The target is the TCTP domain-containing protein from Octopus.

Target sequence: MIIYKDIVTGDELFSDAYPMKELHGIAFEVEGKYITGQSETFDIGANPSAEEASETYNDVGASGINIVLYHRLVEVYIDKPYFKDHLKSSTKKIVDMLTETNKDRVEPFKASAVILVKELIKRFKELRFFVGESNEIGTFMILDHREDQTPFFIVLKDGLEMVKC

Starting binder, a 63-residue minibinder: SSEEFLEKLKEALRKHGPNLSLEEMVDVIREFAEEQGIDPNEFFKRYMFTKKFLEELKKEVAQ

The two are predicted to dock like this:
Amino acid sequence: MIIYKDIVTGDELFSDAYPMKELHGIAFEVEGKYITGQSETFDIGANPSAEEASETYNDVGASGINIVLYHRLVEVYIDKPYFKDHLKSSTKKIVDMLTETNKDRVEPFKASAVILVKELIKRFKELRFFVGESNEIGTFMILDHREDQTPFFIVLKDGLEMVKC
Amino acid sequence: SSEEFLEKLKEALRKHGPNLSLEEMVDVIREFAEEQGIDPNEFFKRYMFTKKFLEELKKEVAQ
């Protein structure tokens, strides 16, 4: 199992348990799903004893996106000017790193980043923003939805540290 | 101080009334930072405006 952590904060953001694909070669799309609280969808036939079921009720009373609930992601509110500045700063840091460690990736990364940033800014009003459990600045888990309303998160690959468990 | 700054922010929010959305509160916060001579982007970087924090702030200013 691979845990993806925010490279700045060390927070666990998600794992390889979710459907994932690359976006422009520089980001992941991580697919989630909406789940309902235990009290609304409880299945008696699949559950343990009444005492264990009571404990399960206490632990699973929330509804929302599975990734957010399981990894305790925190929704934050930002505006478009801040988001633009954050993306500019984040991409510059990655370019500086690649210039020192992998020069051949610099121009492909820049080209992909221009495309991705333009798409994100165009859709800003449709996006929601999450950070890890510590509620500290690192990379954003950017929530978007497909046409069928399936939730997915966009996250820069170079903002992540992979930890094999 | 952070406490003095927060009280001034609450006062600025009160002037806009009790029916601000959380997104509108973020707009007020940007304007307030500019009025205080603070770079708003550095302010957002220093303070993370969670849904919980903004909802608590909204509740306090509605008193």

Every structure and every outcome described here is computed, not measured at the bench.

The first variant carries a single swap, V26S, on the binder's helix 2. Here's what V26S is predicted to do to this binder: it lowers affinity. In the starting design, which is the first incumbent, V26 packs against the target's Y77, I78 and D79. S26 keeps Y77 and gains a hydrogen bond to D79, but its contact with I78 disappears. Nearby, the binder's R30 and F44 no longer pack against D79, although K51 gains a salt bridge with the target's E75. A likely reason is that serine is too small and polar to replace valine's greasy surface. V26 stays.

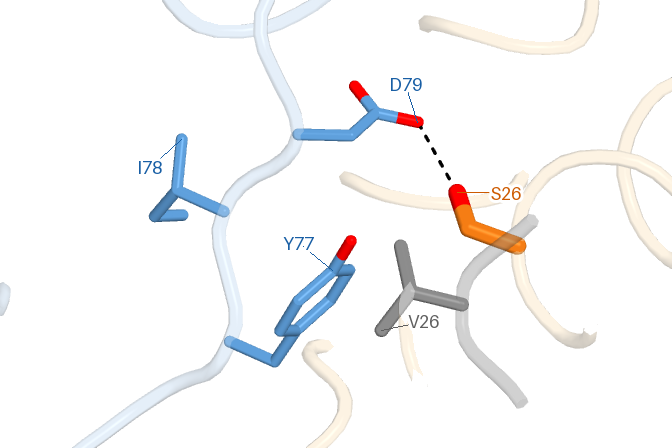
Close-up of V26S beside the target's Y77, I78 and D79, with the old side chain in gray, the new one in orange and the target's residues in blue. Dashes in these pictures mark polar contacts in a single prediction; the text follows the consensus of the predictions, so the two can differ.

The next variant is N41H, on helix 3. Judged against the incumbent, N41H is predicted to confer diminished binding to the target, by a large margin. N41 packs against the target's Y82 and D85. With histidine there, the model no longer settles on a trustworthy placement, so no new contacts can be read. Histidine is bulkier than asparagine, and the site may lack room for it, though the old contacts alone cannot prove this. N41 is kept.

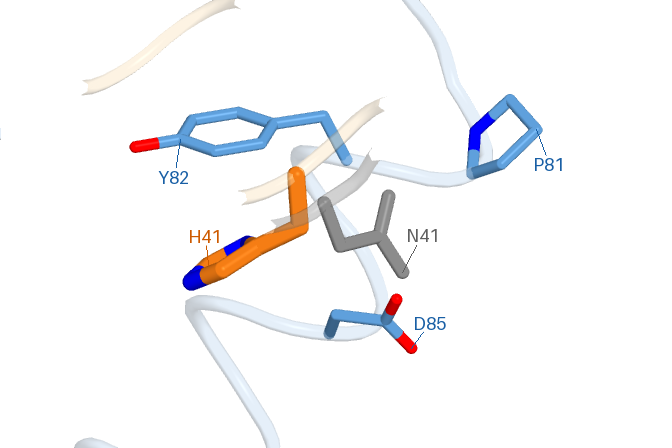
Close-up of N41H beside the target's P81, Y82 and D85.

Four swaps come together in the next variant: R30W on helix 2, and F44D, K45M and R46L on helix 3. This variant looks like a far worse binder than the incumbent, as predicted. In the incumbent, R30 forms a salt bridge with the target's D79 and packs on D79 and P81, while F44 packs on D79 and Y82. K45 only grazes Y82 and I137, and R46 has no lasting contact. The variant's binding mode is left uncertain. Part of the loss may come from charge, since W30 cannot pair with D79 and D44 brings a second negative charge near it, but the four swaps are not separated. All are dropped.

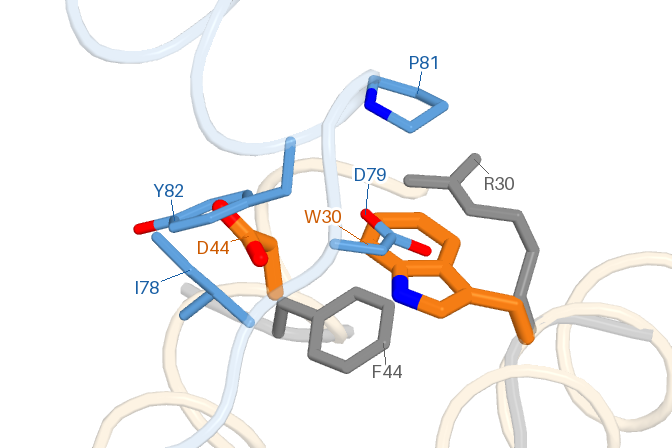
Close-up of R30W and F44D, with the variant laid onto the earlier design's pose, beside the target's I78, D79, P81 and Y82.

Position 26 returns with V26N. Here's what V26N is predicted to do to this binder: it lowers affinity, and heavily. V26 still offers the incumbent its packing on the target's Y77, I78 and D79, whereas N26 leaves the model without a reliable pose. As with serine, the probable problem is a polar group where a nonpolar one serves. The valine remains.

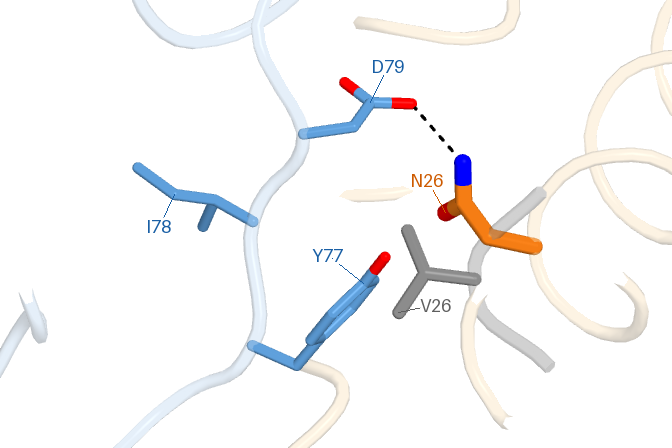
Close-up of V26N beside the target's Y77, I78 and D79.

The next variant combines E23N on helix 2, N41L on helix 3, F49Y in the loop that follows, and L54I on helix 4. Judged against the incumbent, this set is predicted to confer strongly diminished binding to the target. E23 and L54 both pack on the target's Y77, N41 packs on Y82 and D85, and F49 uses its backbone to hydrogen-bond with the backbone of Y77. None of these contacts can be confirmed in the variant, whose docking is unresolved. L41 would set a nonpolar side chain beside the charged D85, which may contribute, but the blame cannot be divided among four swaps. The incumbent is unchanged.

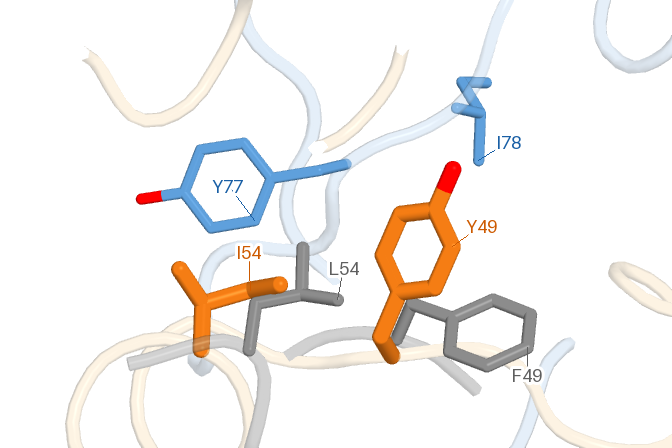
Close-up of F49Y and L54I beside the target's Y77 and I78.

K45H, on helix 3, is tried alone. The K45H variant looks, in the prediction, like a better binder than the incumbent. K45 makes only slight contact with the target's Y82 and I137. H45 packs on both and adds a hydrogen bond to Y82. The gain plausibly comes from a more compact polar side chain that can do both jobs, where the long, flexible lysine does little. K45H is carried forward.

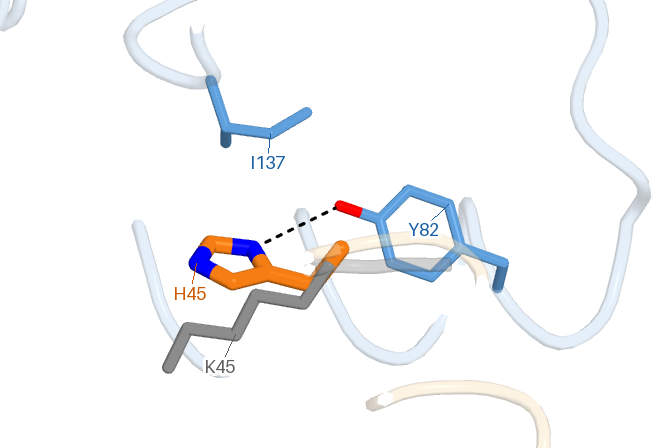
Close-up of K45H beside the target's Y82 and I137.

Four swaps follow on this new incumbent: K8R on helix 1, L22P and A33L on helix 2, and F49L in the loop. Here's what they are predicted to do together to this binder: they raise affinity. The contacts hardly show why. P22 packs on the target's Y77 as L22 did, and L49 keeps the backbone hydrogen bond with Y77 that F49 made. Positions 8 and 33 have no steady target contact before or after, and F44 even loses its packing on D79. The benefit may lie in the binder's own fold, but that is a guess, and no single swap can claim it. All four are carried forward.

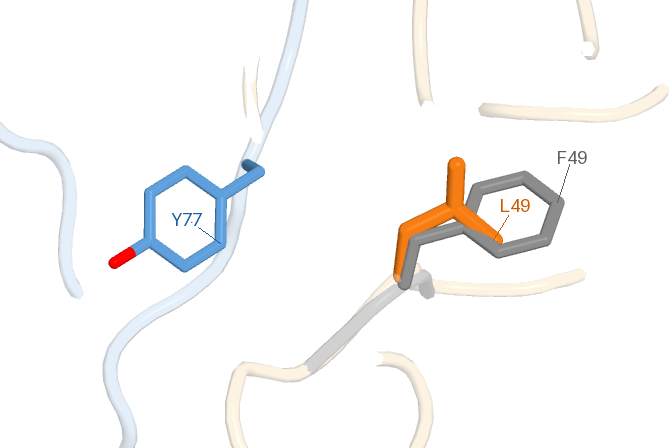
Close-up of F49L beside the target's Y77.

The next variant brings P22W, N41I, H45V and K51S. Judged against the incumbent, it is predicted to confer greatly diminished binding to the target. P22 and K51 pack on the target's Y77, and K51 also makes a backbone hydrogen bond with E75. N41 packs on Y82 and D85, and H45 both packs on and hydrogen-bonds to Y82. The variant yields no dependable arrangement at the interface. V45 has no polar group with which to replace the bond to Y82, one likely cost among several that cannot be told apart. None of the four is kept.

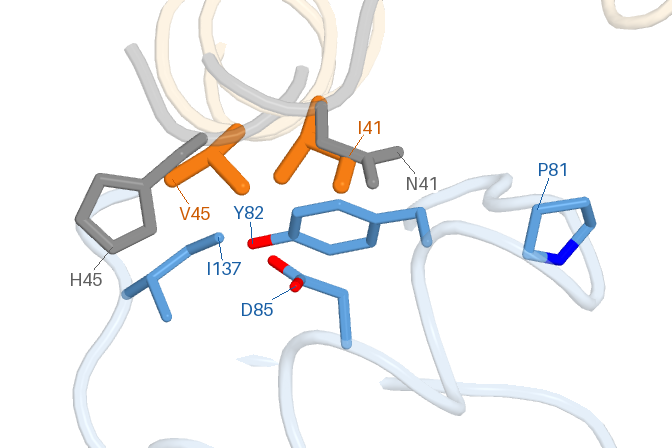
Close-up of H45V and N41I, with the variant laid onto the earlier design's pose, beside the target's P81, Y82, D85 and I137.

Two loop swaps come next, M48P and T50S. The variant looks like a better binder than the incumbent, according to the prediction. M48 packs on the target's V76 and I137, while P48 packs on N135 and I137. T50 packs on V74, and S50 touches V74, E75, V76 and N135 only lightly. Since contact is exchanged more than gained, the improvement may owe something to proline's rigidity, which could steady the loop. The two swaps are not tested apart, and both are carried forward.

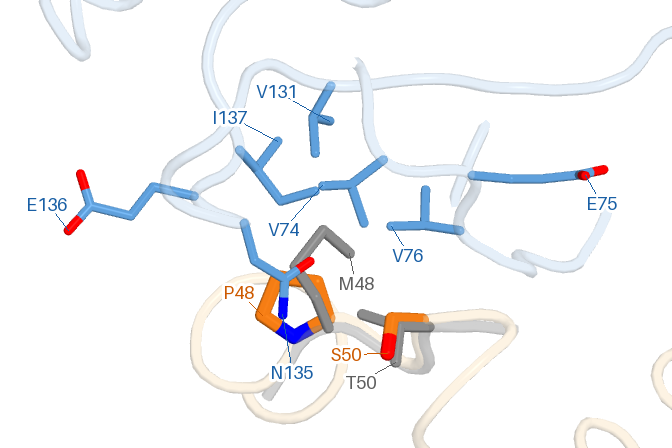
Close-up of M48P and T50S beside the target's V74, E75, V76, V131, N135, E136 and I137.

The next variant makes four swaps: P22Q and R30Q on helix 2, F44Y on helix 3, and P48N in the loop. Here's what they are predicted to do to this binder: they lower affinity by a wide margin. P22 packs on the target's Y77, R30 holds its salt bridge with D79 and packs on P81, F44 packs on Y82, and P48 packs on N135 and I137. The model cannot place the altered side chains with confidence. Q30 has no charge to pair with D79, which may explain part of the fall, though the swaps are not isolated. The incumbent stands.

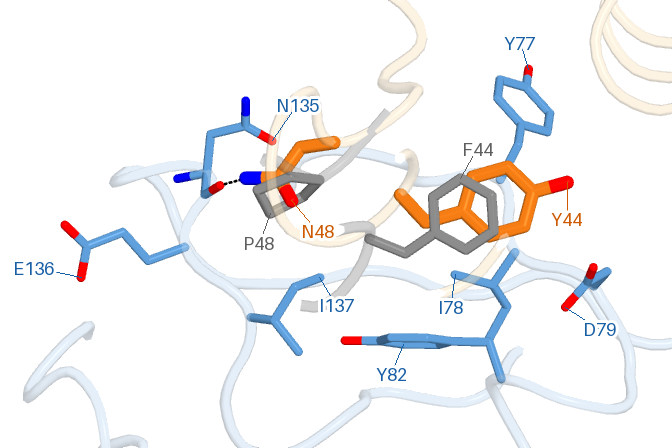
Close-up of F44Y and P48N beside the target's Y77, I78, D79, Y82, N135, E136 and I137.

F44H is then tried by itself. Judged against the incumbent, F44H is predicted to confer no real change in binding to the target. F44 packs on the target's Y82, and H44 packs on Y82 and I78. Both side chains are aromatic rings, which probably lets one stand in for the other. With nothing gained, F44 stays.

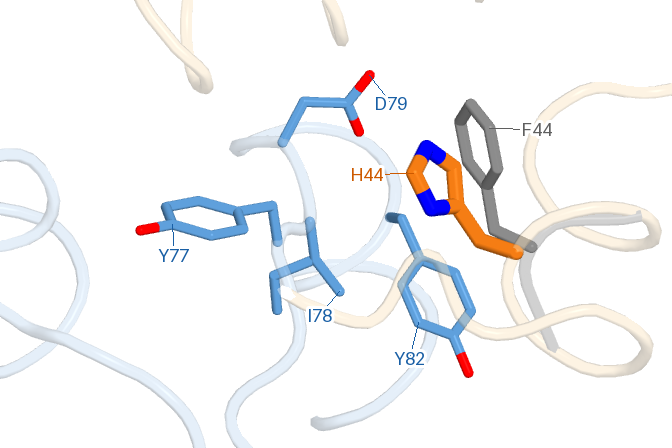
Close-up of F44H beside the target's Y77, I78, D79 and Y82.

K15R on helix 1, S21T in a loop, E23D on helix 2 and H45E on helix 3 are combined next. In the prediction, this variant looks like neither a better nor a worse binder than the incumbent. Positions 15 and 21 have no steady target contact in either version. D23 meets the target's Y77 more lightly than E23 does, perhaps because it is shorter. E45 preserves both the hydrogen bond to Y82 and the packing on Y82 and I137, so a polar side chain other than histidine can serve here. The incumbent is retained.

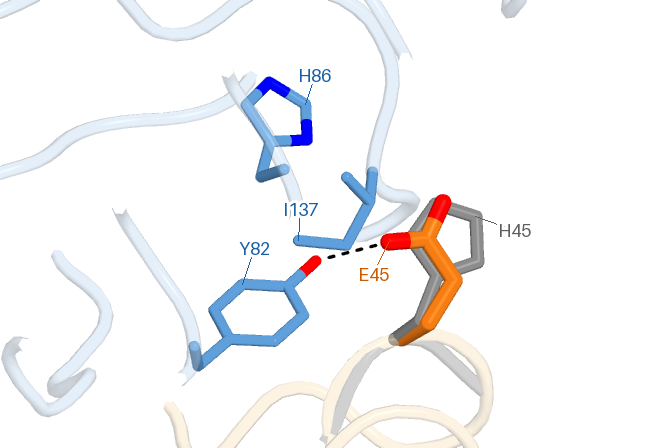
Close-up of H45E beside the target's Y82, H86 and I137.

The next pair is R30Q and H45Y. Here's what it is predicted to do to this binder: it lowers affinity, and by a lot. R30 gives the incumbent a salt bridge with the target's D79 and packing on P81, while H45 bonds to Y82 and packs on Y82 and I137. No firm binding mode emerges for the variant. Losing the positive charge opposite D79 is a plausible cause, but the larger ring at position 45 may matter too. Both swaps are set aside.

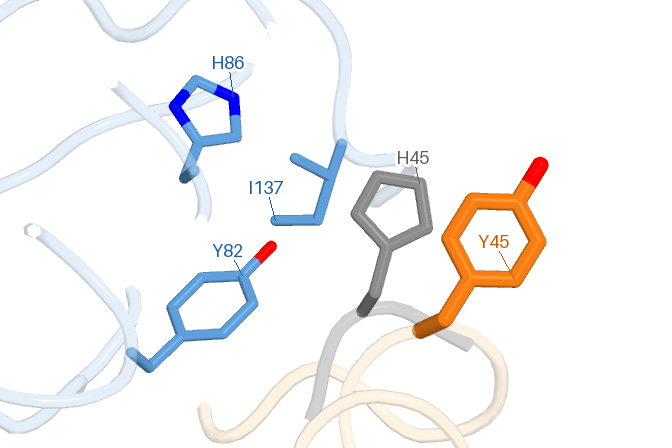
Close-up of H45Y, with the variant laid onto the earlier design's pose, beside the target's Y82, H86 and I137.

P22M, N41V, P48T and K51L make up the next variant. Judged against the incumbent, they are predicted to confer far weaker binding to the target. P22 and K51 pack on the target's Y77, N41 on Y82 and D85, and P48 on N135 and I137. The variant's interface remains undefined. V41 gives up asparagine's polarity beside D85, which may hurt, yet any of the four could be responsible. The incumbent carries on.

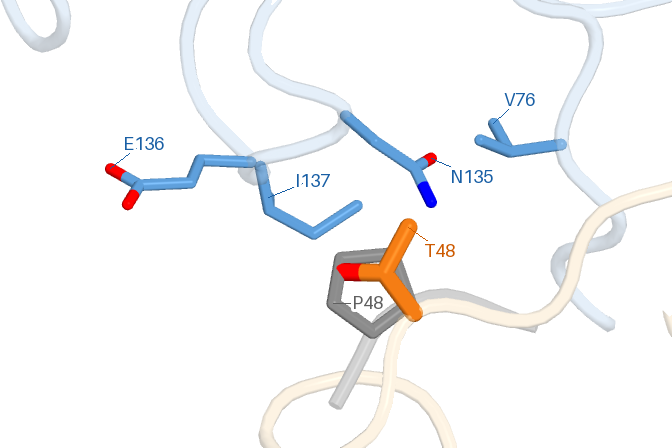
Close-up of P48T beside the target's V76, N135, E136 and I137.

R30K and F44K place lysines on helices 2 and 3. This variant looks, by prediction, like a much worse binder than the incumbent. R30 pairs with the target's D79 and packs on P81, and F44 packs on Y82. The model finds no convincing pose with both lysines present. K30 keeps the positive charge, so the likelier fault is K44, which has no aromatic ring to lay against Y82, though the pair is not separated. Neither lysine is kept.

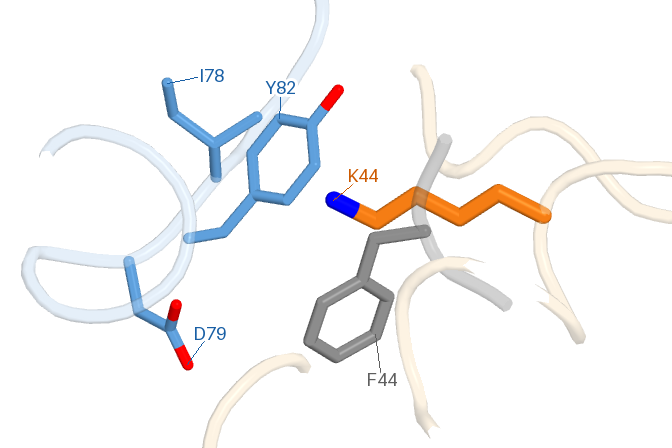
Close-up of F44K, with the variant laid onto the earlier design's pose, beside the target's I78, D79 and Y82.

R30K appears again, now with N41D, S50Q and L54Q. Here's what the set is predicted to do to this binder: it lowers affinity severely. N41 packs on the target's Y82 and D85, L54 packs on Y77, S50 makes only light contact, and R30 holds D79. The variant's placement is again unreliable. D41 would put a negative charge close to D85, and the two should repel, but the other swaps may add to the harm. All four are rejected.

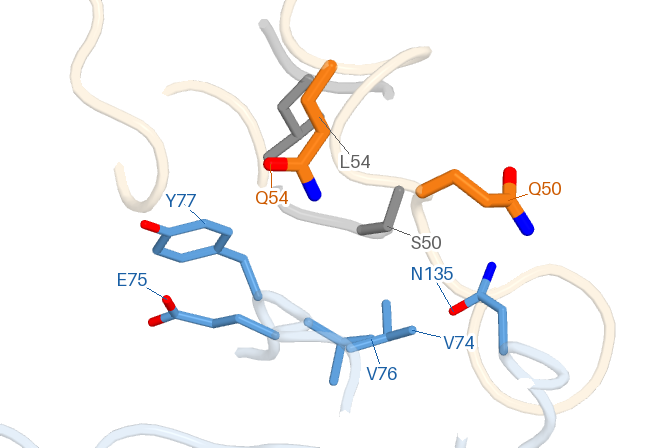
Close-up of S50Q and L54Q, with the variant laid onto the earlier design's pose, beside the target's V74, E75, V76, Y77 and N135.

The last variant pairs F44Y with P48F. Judged against the incumbent, it is predicted to confer much diminished binding to the target, even though its new contacts look richer. Y44 packs on the target's D79 and Y82 and hydrogen-bonds to D79. F48 packs on V76, V131, N135 and I137. H45, however, loses both its hydrogen bond to Y82 and its packing there. The bulk of F48 may disturb the neighboring fit, but the contacts do not fully account for so large a drop. The incumbent is not replaced.

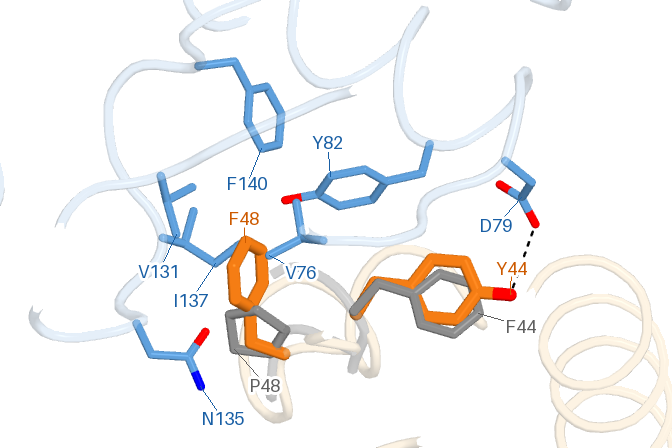
Close-up of P48F and F44Y beside the target's V76, D79, Y82, V131, N135, I137 and F140.

The overall best is therefore the incumbent set by M48P and T50S, which also carries K45H, K8R, L22P, A33L and F49L. It is predicted to bind far better than the starting design.

Final binder: SSEEFLERLKEALRKHGPNLSPEEMVDVIREFLEEQGIDPNEFFHRYPLSKKFLEELKKEVAQ

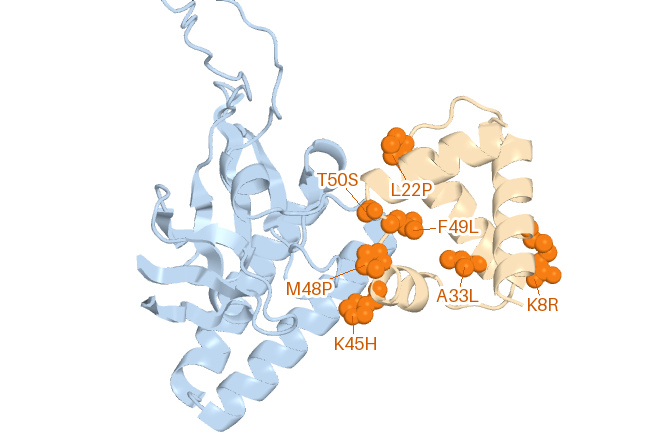
The whole final complex, with the target in pale blue, the binder in pale orange, and the side chains that differ from the start as orange spheres.

What this target wants, as far as the predictions favor anything, is a nonpolar side chain at binder position 26, against the target's Y77 and D79; serine and asparagine both fail there alone. Position 41, beside Y82 and D85, favors asparagine. Histidine fails there alone, and leucine, isoleucine, valine and aspartate appear only in failing combinations. Position 45 favors a compact polar side chain that can both bond to Y82 and pack on Y82 and I137. Histidine does this, and glutamate seems to match it.

Position 44 favors an aromatic ring against Y82, with phenylalanine and histidine about equal; tyrosine is unproven, having failed only in company. Arginine at position 30 is the safest partner for D79, since every variant that replaces it fares far worse, though never as a lone swap. Proline suits position 22 against Y77 and position 48 against N135 and I137, again on the evidence of combined swaps. Leucine at position 54 and lysine at position 51 also cover Y77 and are best left alone until tested singly. The things to avoid are polar groups at position 26, lost charge opposite D79, added negative charge near D79 or D85, and the assumption that more contacts at the loop must mean tighter predicted binding.